Designing a minibinder against a cyanovirin-N domain

The target is a cyanovirin-N domain-containing protein from Hypoxylaceae.

Target sequence: MKSLTNIFVATLGVTNGLANAQGLVTNCTWQTGFMSGSFLGMYCNNNNWAEYSYDWTWLDTNLCLTNYGGKLYPYVSGSYWSTCGNCAVRGSNVNYMLTCDCLNADGHFASSNYDLNRVVWNHDGILGCFNHIGNKTEKGPF

Starting binder: EESLLEALFSDESGREEFPDLIKQLRRIRPKHRRKIIEAFAYSFKSNVAKDISDEVFSESLEEFIDYVLEILEEDQ

This is the structural model for those sequences.
Amino acid sequence: MKSLTNIFVATLGVTNGLANAQGLVTNCTWQTGFMSGSFLGMYCNNNNWAEYSYDWTWLDTNLCLTNYGGKLYPYVSGSYWSTCGNCAVRGSNVNYMLTCDCLNADGHFASSNYDLNRVVWNHDGILGCFNHIGNKTEKGPF
Amino acid sequence: EESLLEALFSDESGREEFPDLIKQLRRIRPKHRRKIIEAFAYSFKSNVAKDISDEVFSESLEEFIDYVLEILEEDQ
Repeated sequence: MKSLTNIFVATLGVTNGLANAQGLVTNCTWQTGFMSGSFLGMYCNNNNWAEYSYDWTWLDTNLCLTNYGGKLYPYVSGSYWSTCGNCAVRGSNVNYMLTCDCLNADGHFASSNYDLNRVVWNHDGILGCFNHIGNKTEKGPF
Repeated sequence: EESLLEALFSDESGREEFPDLIKQLRRIRPKHRRKIIEAFAYSFKSNVAKDISDEVFSESLEEFIDYVLEILEEDQ
């Protein structure tokens, strides 16, 4: 008796997460973003304007991207960090570019970039991607 | 080696991003501004000014924070 009903609940949960995603640059201080290993961190608006305007949040970007033939590509738990390195992030009010050197099909490292704003979202001060939710702390790791 | 302020204004992306940072800081409560300014400095070093040594960064960080806070106070 668990077939269709449980499937619909699980599907709605995943679909609801995707339907609520907004790009990170909208409600985060993308200017504060940096990488610590595969983790992307920044201050994001937590919708608590009276108490905390911004929380520090961490998201493991391995959960968001894969390396497909030397190119960064959005894929749930794609683990791009195992074959990419020398990564850096740069944002604007409209995009948030991750640039890495990624191992390609020829066995060489090639520069690749991807707009994280297309895959990473902010919900109530926490970064996430797909069905993965990051964490938050009161202060950055400084 | 350049200080953090010198590196910021010698870099085209730093010059382009800084006015937007100031605009964003004006929209947040003053008590939260220092932590965001500090985080920006670490972000800029990590992503753009990688050649600044940890020693130079540490020595110029407070100067940078004070510079930004002074700009915000002048506009009040």

All structures and binding outcomes here are computed predictions, and none is measured.

1. The first candidate carries Q24F, R29M and N47Y. Binder Q24 (helix 2) hydrogen-bonds to target Q31, while R29 (loop) and N47 (helix 3) bond to the target backbone at A50 and G33. The prediction marks it as strongly affinity-lowering, so the starting binder remains the working design. The pose shifts: F24 meets target T29 and Y54, M29 meets Y52, and Y47 reaches F34, M35, A88 and V89. This hydrophobic packing apparently cannot replace the original hydrogen bonds.

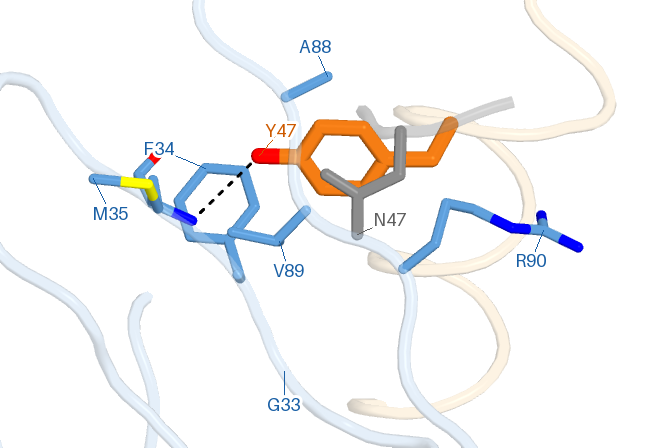
N47Y near target G33, F34 and M35, with the old side chain gray, the new one orange and target residues blue. In every panel, a dashed line is a polar contact in that particular model; the text counts only contacts that most of the models share.

2. Let's talk about S13E, D20S and R33W. In helix 2, S13 grazes target R90 and D20 hydrogen-bonds to target N93; binder R33 has no lasting contact. The set helps predicted binding and becomes the working design. E13 forms a salt bridge with target R90, S20 lies against target W30 and hydrogen-bonds to Q31, and W33 stays unengaged. Charge pairing and a closer fit by the small serine may both contribute.

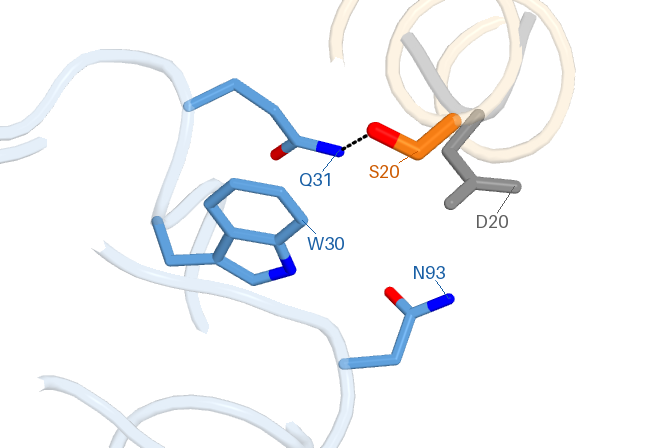
D20S beside target W30, Q31 and N93.

3. Next come L21F, I28V and H32Q. Binder L21 touches target Q31, loop residue I28 touches Y54, and H32 (helix 3) contacts Y52, S53 and Y54. Carrying these, the binder is expected to attach less firmly, so they are dropped. F21 and V28 keep their partners, but Q32 bonds to the target backbone at Y54 instead of Y52. That exchange, or the resized hydrophobic side chains, may worsen the fit.

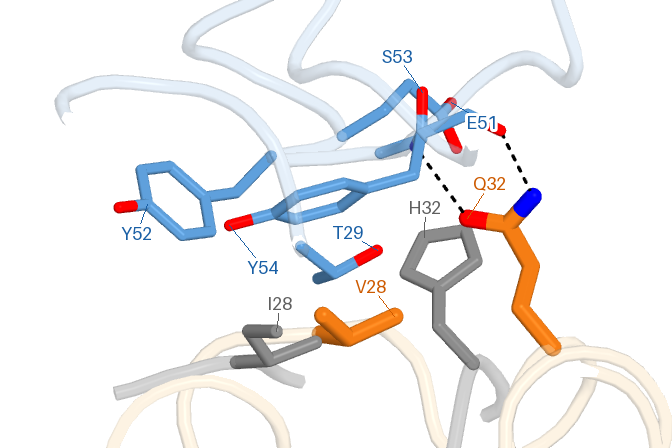
H32Q and I28V near target Y52, S53 and Y54.

4. F18L, K23Q and Y67F alter residues in helices 2 and 4 that have no regular target partner. Set against the working design, the candidate is about equal in predicted binding and is not kept. The new residues also stay off the target. Elsewhere, binder D11 replaces E16 in pairing with target R90, and S20 trades some contacts for target N93, changes that may balance out.

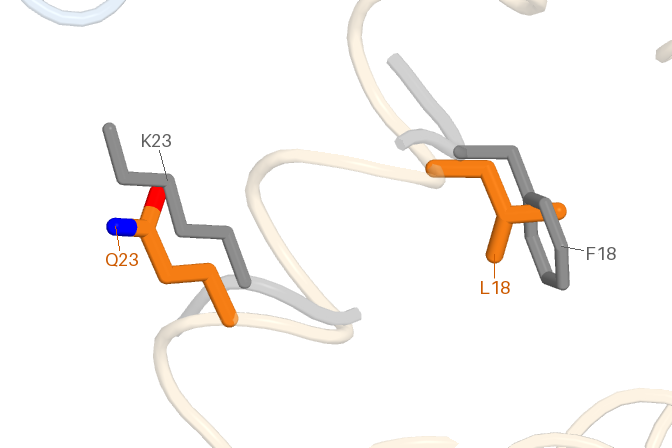
F18L and K23Q, with no target residue near enough to draw.

5. Consider E13D, E17P and K35Y. E13 pairs with target R90, E17 rests on W30, and K35 (helix 3) touches target Y43 and bonds to the Y54 backbone. This candidate is predicted to be sharply affinity-lowering and is discarded. No reliable pose emerges. Proline may disrupt helix 2, though the other mutations could also matter.

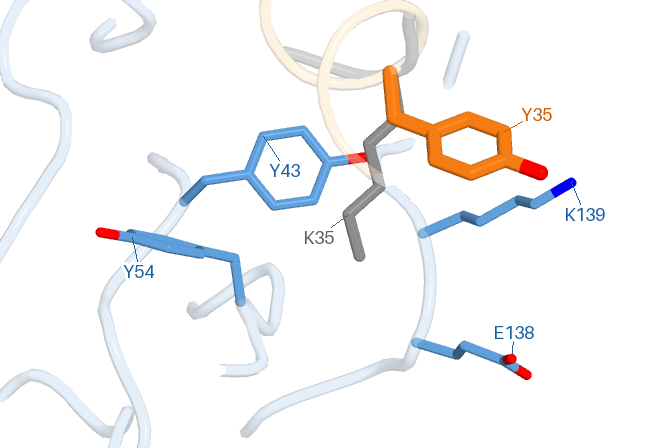
K35Y overlaid on the working design's pose, near target Y43 and Y54.

6. Let's turn to E17D, P19A and S46Q. E17 rests on target W30, binder P19 lacks a partner, and S46 (helix 3) brushes target F34. These mutations help modelled binding and join the working design. D17 keeps W30 and adds a salt bridge to target R90, while Q46 lies against target F34 and M35 and bonds to the M35 backbone. Glutamine's reach may help, and A19, still off the target, may steady helix 2, but no effect is isolated.

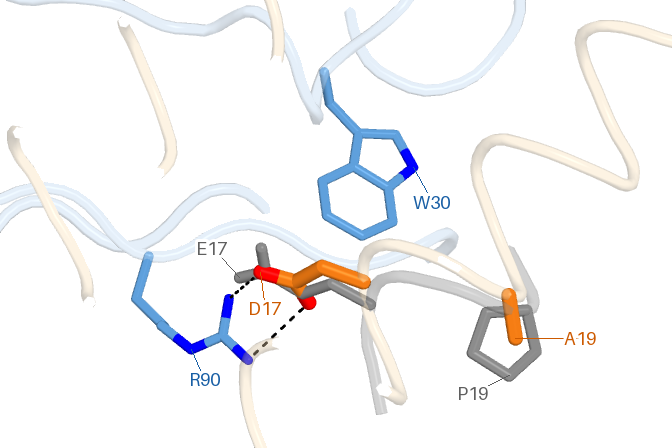
E17D and P19A, with target W30 and R90.

7. This candidate combines Q24E, K35M and I36V. Q24 hydrogen-bonds to target C28 and Q31, K35 bonds to target Y54, and I36 nestles among target T29, Y43 and Y54. With them, the binder is predicted to hold less firmly, and the working design stands. E24 and M35 still touch the target but lose their hydrogen bonds, and V36 only skims target T32. Both polar and packing losses probably count.

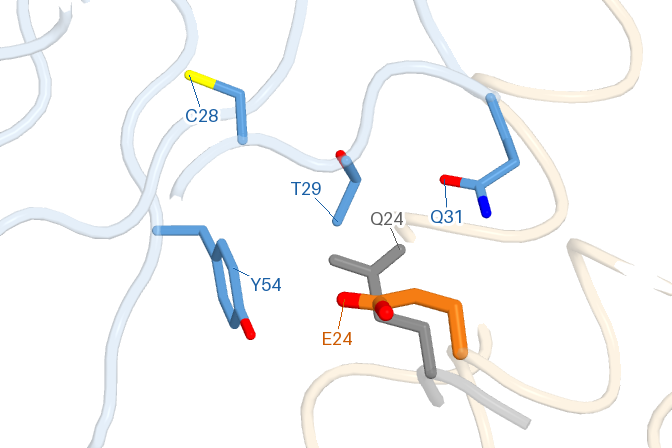
Q24E beside target C28, T29 and Q31.

8. L21Q, H32Y and I36V change binder residues that meet target Q31, Y52 and S53, and the T29, Y43 and Y54 patch, respectively. Compared with the working design, predicted binding is far inferior, and the set is rejected. The binder cannot be placed reliably. A shorter residue 36 may again underfill its patch, compounded by the other mutations.

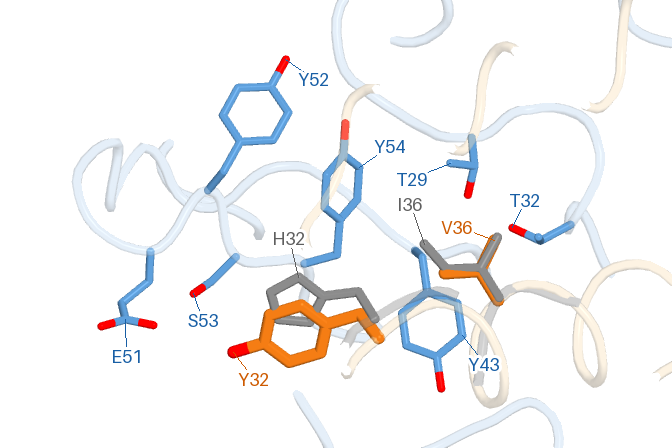
I36V and H32Y overlaid on the working design's pose, near target Y43, Y52 and Y54.

9. Take E13R, E38D and Q46L. E13 pairs with target R90, E38 (helix 3) touches target F142, and Q46 engages target F34 and M35. The prediction classes the candidate as strongly affinity-lowering, so it is dropped. The binder moves, and none of the new residues holds a contact. Plausibly, arginine repels R90 and leucine cannot supply the hydrogen bond to M35.

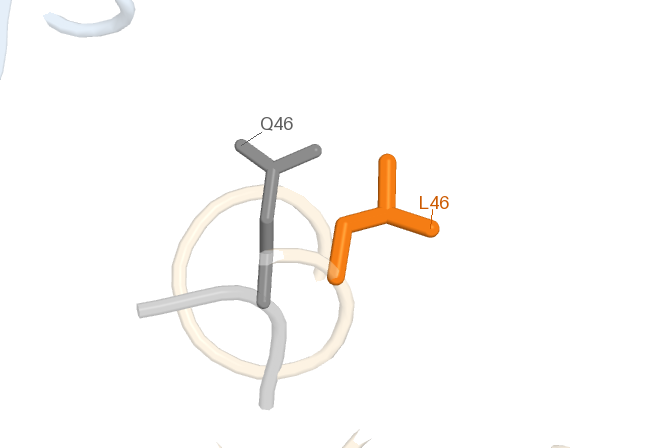
Q46L, with the old binder overlaid on the new pose and no target residue close enough to draw.

10. Let's look at Q24S, S43L and N47H. Q24 hydrogen-bonds to target C28 and Q31, S43 (helix 3) to the target backbone at Q31 and G33, and N47 to G33. The mutations badly hurt predicted binding and are left behind. With no trustworthy pose, we can only infer that these bonds suffer, since leucine has no hydroxyl and serine lacks glutamine's reach.

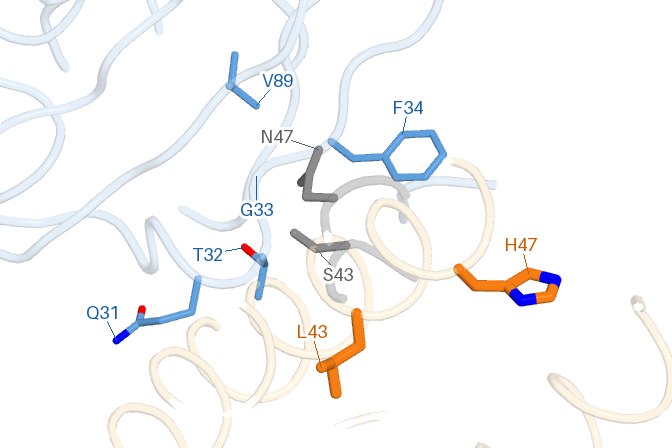
S43L and N47H overlaid on the working design's pose, near target Q31, T32 and G33.

11. D17E, S20P and Q46V replace binder residues that contact target W30 and R90, W30 and Q31, and F34 and M35, respectively. Carrying them, the binder is expected to attach far less firmly, and they are not adopted. Its placement is uncertain. Proline may distort helix 2, and neither proline nor valine offers a side-chain hydrogen bond.

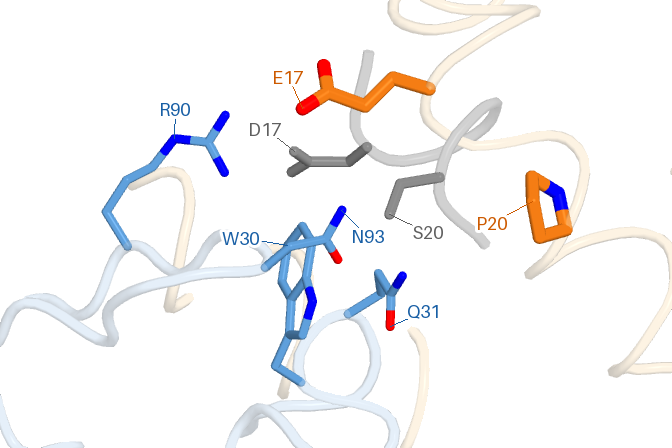
D17E and S20P overlaid on the working design's pose, near target W30, Q31 and R90.

12. Now come R29P, H32Q and S43A. R29 lightly touches target A50 to Y52, H32 bonds to target Y52, and S43 to target Q31 and G33. Beside the working design, which stays, computed binding is far inferior. No dependable pose is found. Losing serine's hydroxyl, replacing histidine and stiffening the loop are all possible causes.

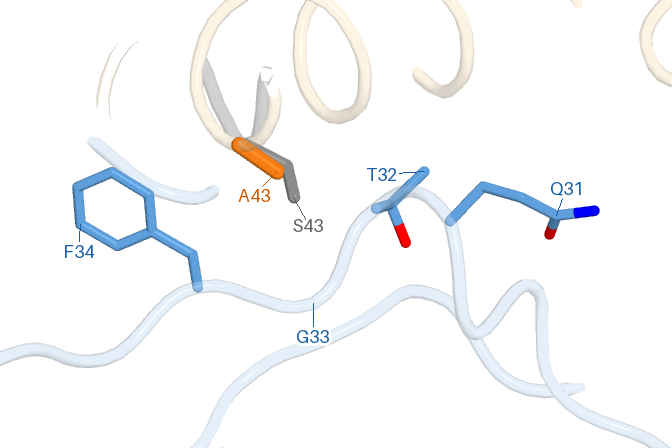
S43A overlaid on the working design's pose, near target Q31, T32 and G33.

13. This candidate has D17M, K31I and E38I. D17 contacts target W30 and R90, K31 (helix 3) forms a salt bridge with target E51, and E38 touches target F142. It is predicted to be roughly affinity-preserving and is not carried forward. M17 and I31 disengage, while I38 keeps F142. The lost salt bridges seem dispensable, perhaps because exposed charges are already well served by water.

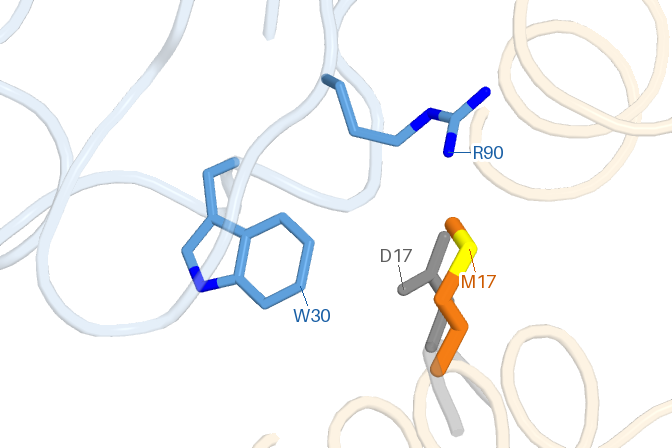
D17M with target W30 and R90.

14. Let's examine R27V, E38D and F40T. Binder R27 has no stable partner, E38 touches target F142, and F40 (helix 3) rests on target Q31. The set greatly hurts modelled binding and is discarded. V27 stays unengaged, D38 hardly reaches F142, T40 still touches Q31, and binder Q24 loses target C28 and T29. Removing the phenyl ring may loosen the packing that positions the helices.

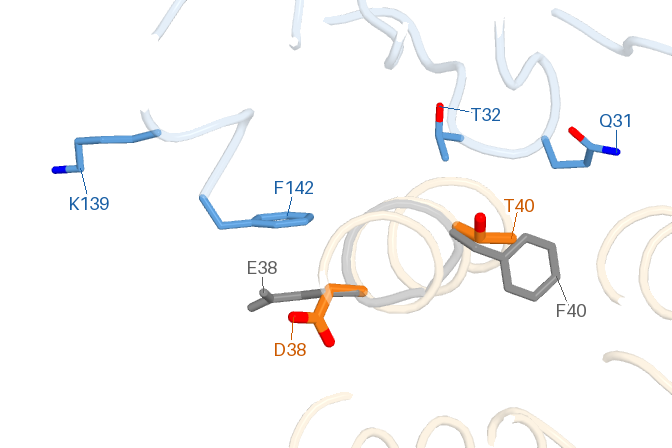
F40T and E38D near target Q31, T32 and F142.

15. Consider D17E, S20D and Q46H. D17 contacts target W30 and R90, S20 target W30 and Q31, and Q46 target F34 and M35. So mutated, the binder is predicted to attach less firmly, and the working design stays. E17 keeps its partners and adds a backbone bond to Q31, but D20 turns to target N93 and H46 loses M35. Positions 20 and 46 are therefore the likelier causes.

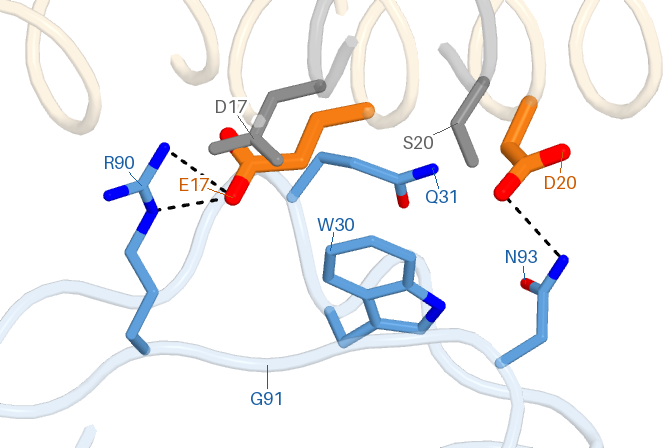
D17E and S20D near target W30, Q31, R90 and N93.

16. Take S20L, Q24V and R29F. S20 and Q24 both hydrogen-bond to target Q31, and R29 skims target A50 to Y52. Against the working design, predicted binding is far inferior, and the set is dropped. No convincing pose results. Hydrophobic side chains at 20 and 24 probably leave Q31 without its polar partners.

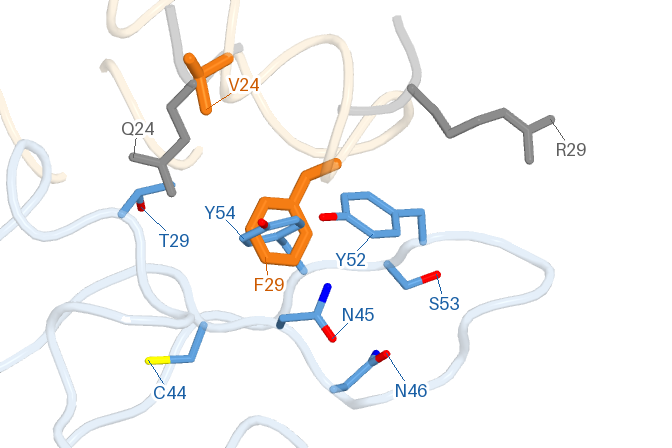
R29F and Q24V overlaid on the working design's pose, near target T29, Y52 and Y54.

The best design is candidate 6, which carries S13E, E17D, P19A, D20S, R33W and S46Q. It is predicted to bind far better than the start, with a confidently modelled interface.

Final binder: EESLLEALFSDEEGREDFASLIKQLRRIRPKHWRKIIEAFAYSFKQNVAKDISDEVFSESLEEFIDYVLEILEEDQ

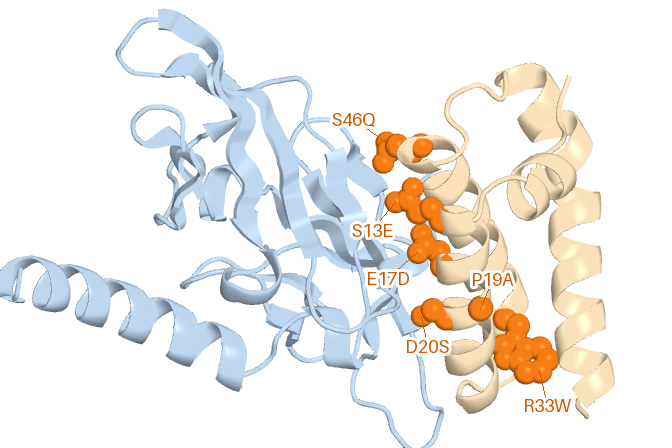
The final complex, with the target pale blue, the binder pale orange and side chains that differ from the start as orange spheres.

The predictions favor a binder that hydrogen-bonds along target residues C28 to M35, often to their backbone. This suggests small serines at binder positions 20 and 43, glutamines at 24 and 46, and asparagine at 47. They also favor glutamate at 13 facing target R90, isoleucine at 36 against target T29, Y43 and Y54, and hydrophobic L21 and F40 beside target Q31. Binder H32 and K35 supply bonds to the target backbone at Y52 and Y54.

Charges at binder positions 17, 31 and 38 appear optional. The predictions disfavor new prolines in helix 2, a positive charge at 13, smaller residues at 36 or 40, and hydrophobic replacements for the hydrogen-bonding side chains. Because the mutations come in groups, each single-position preference remains an inference.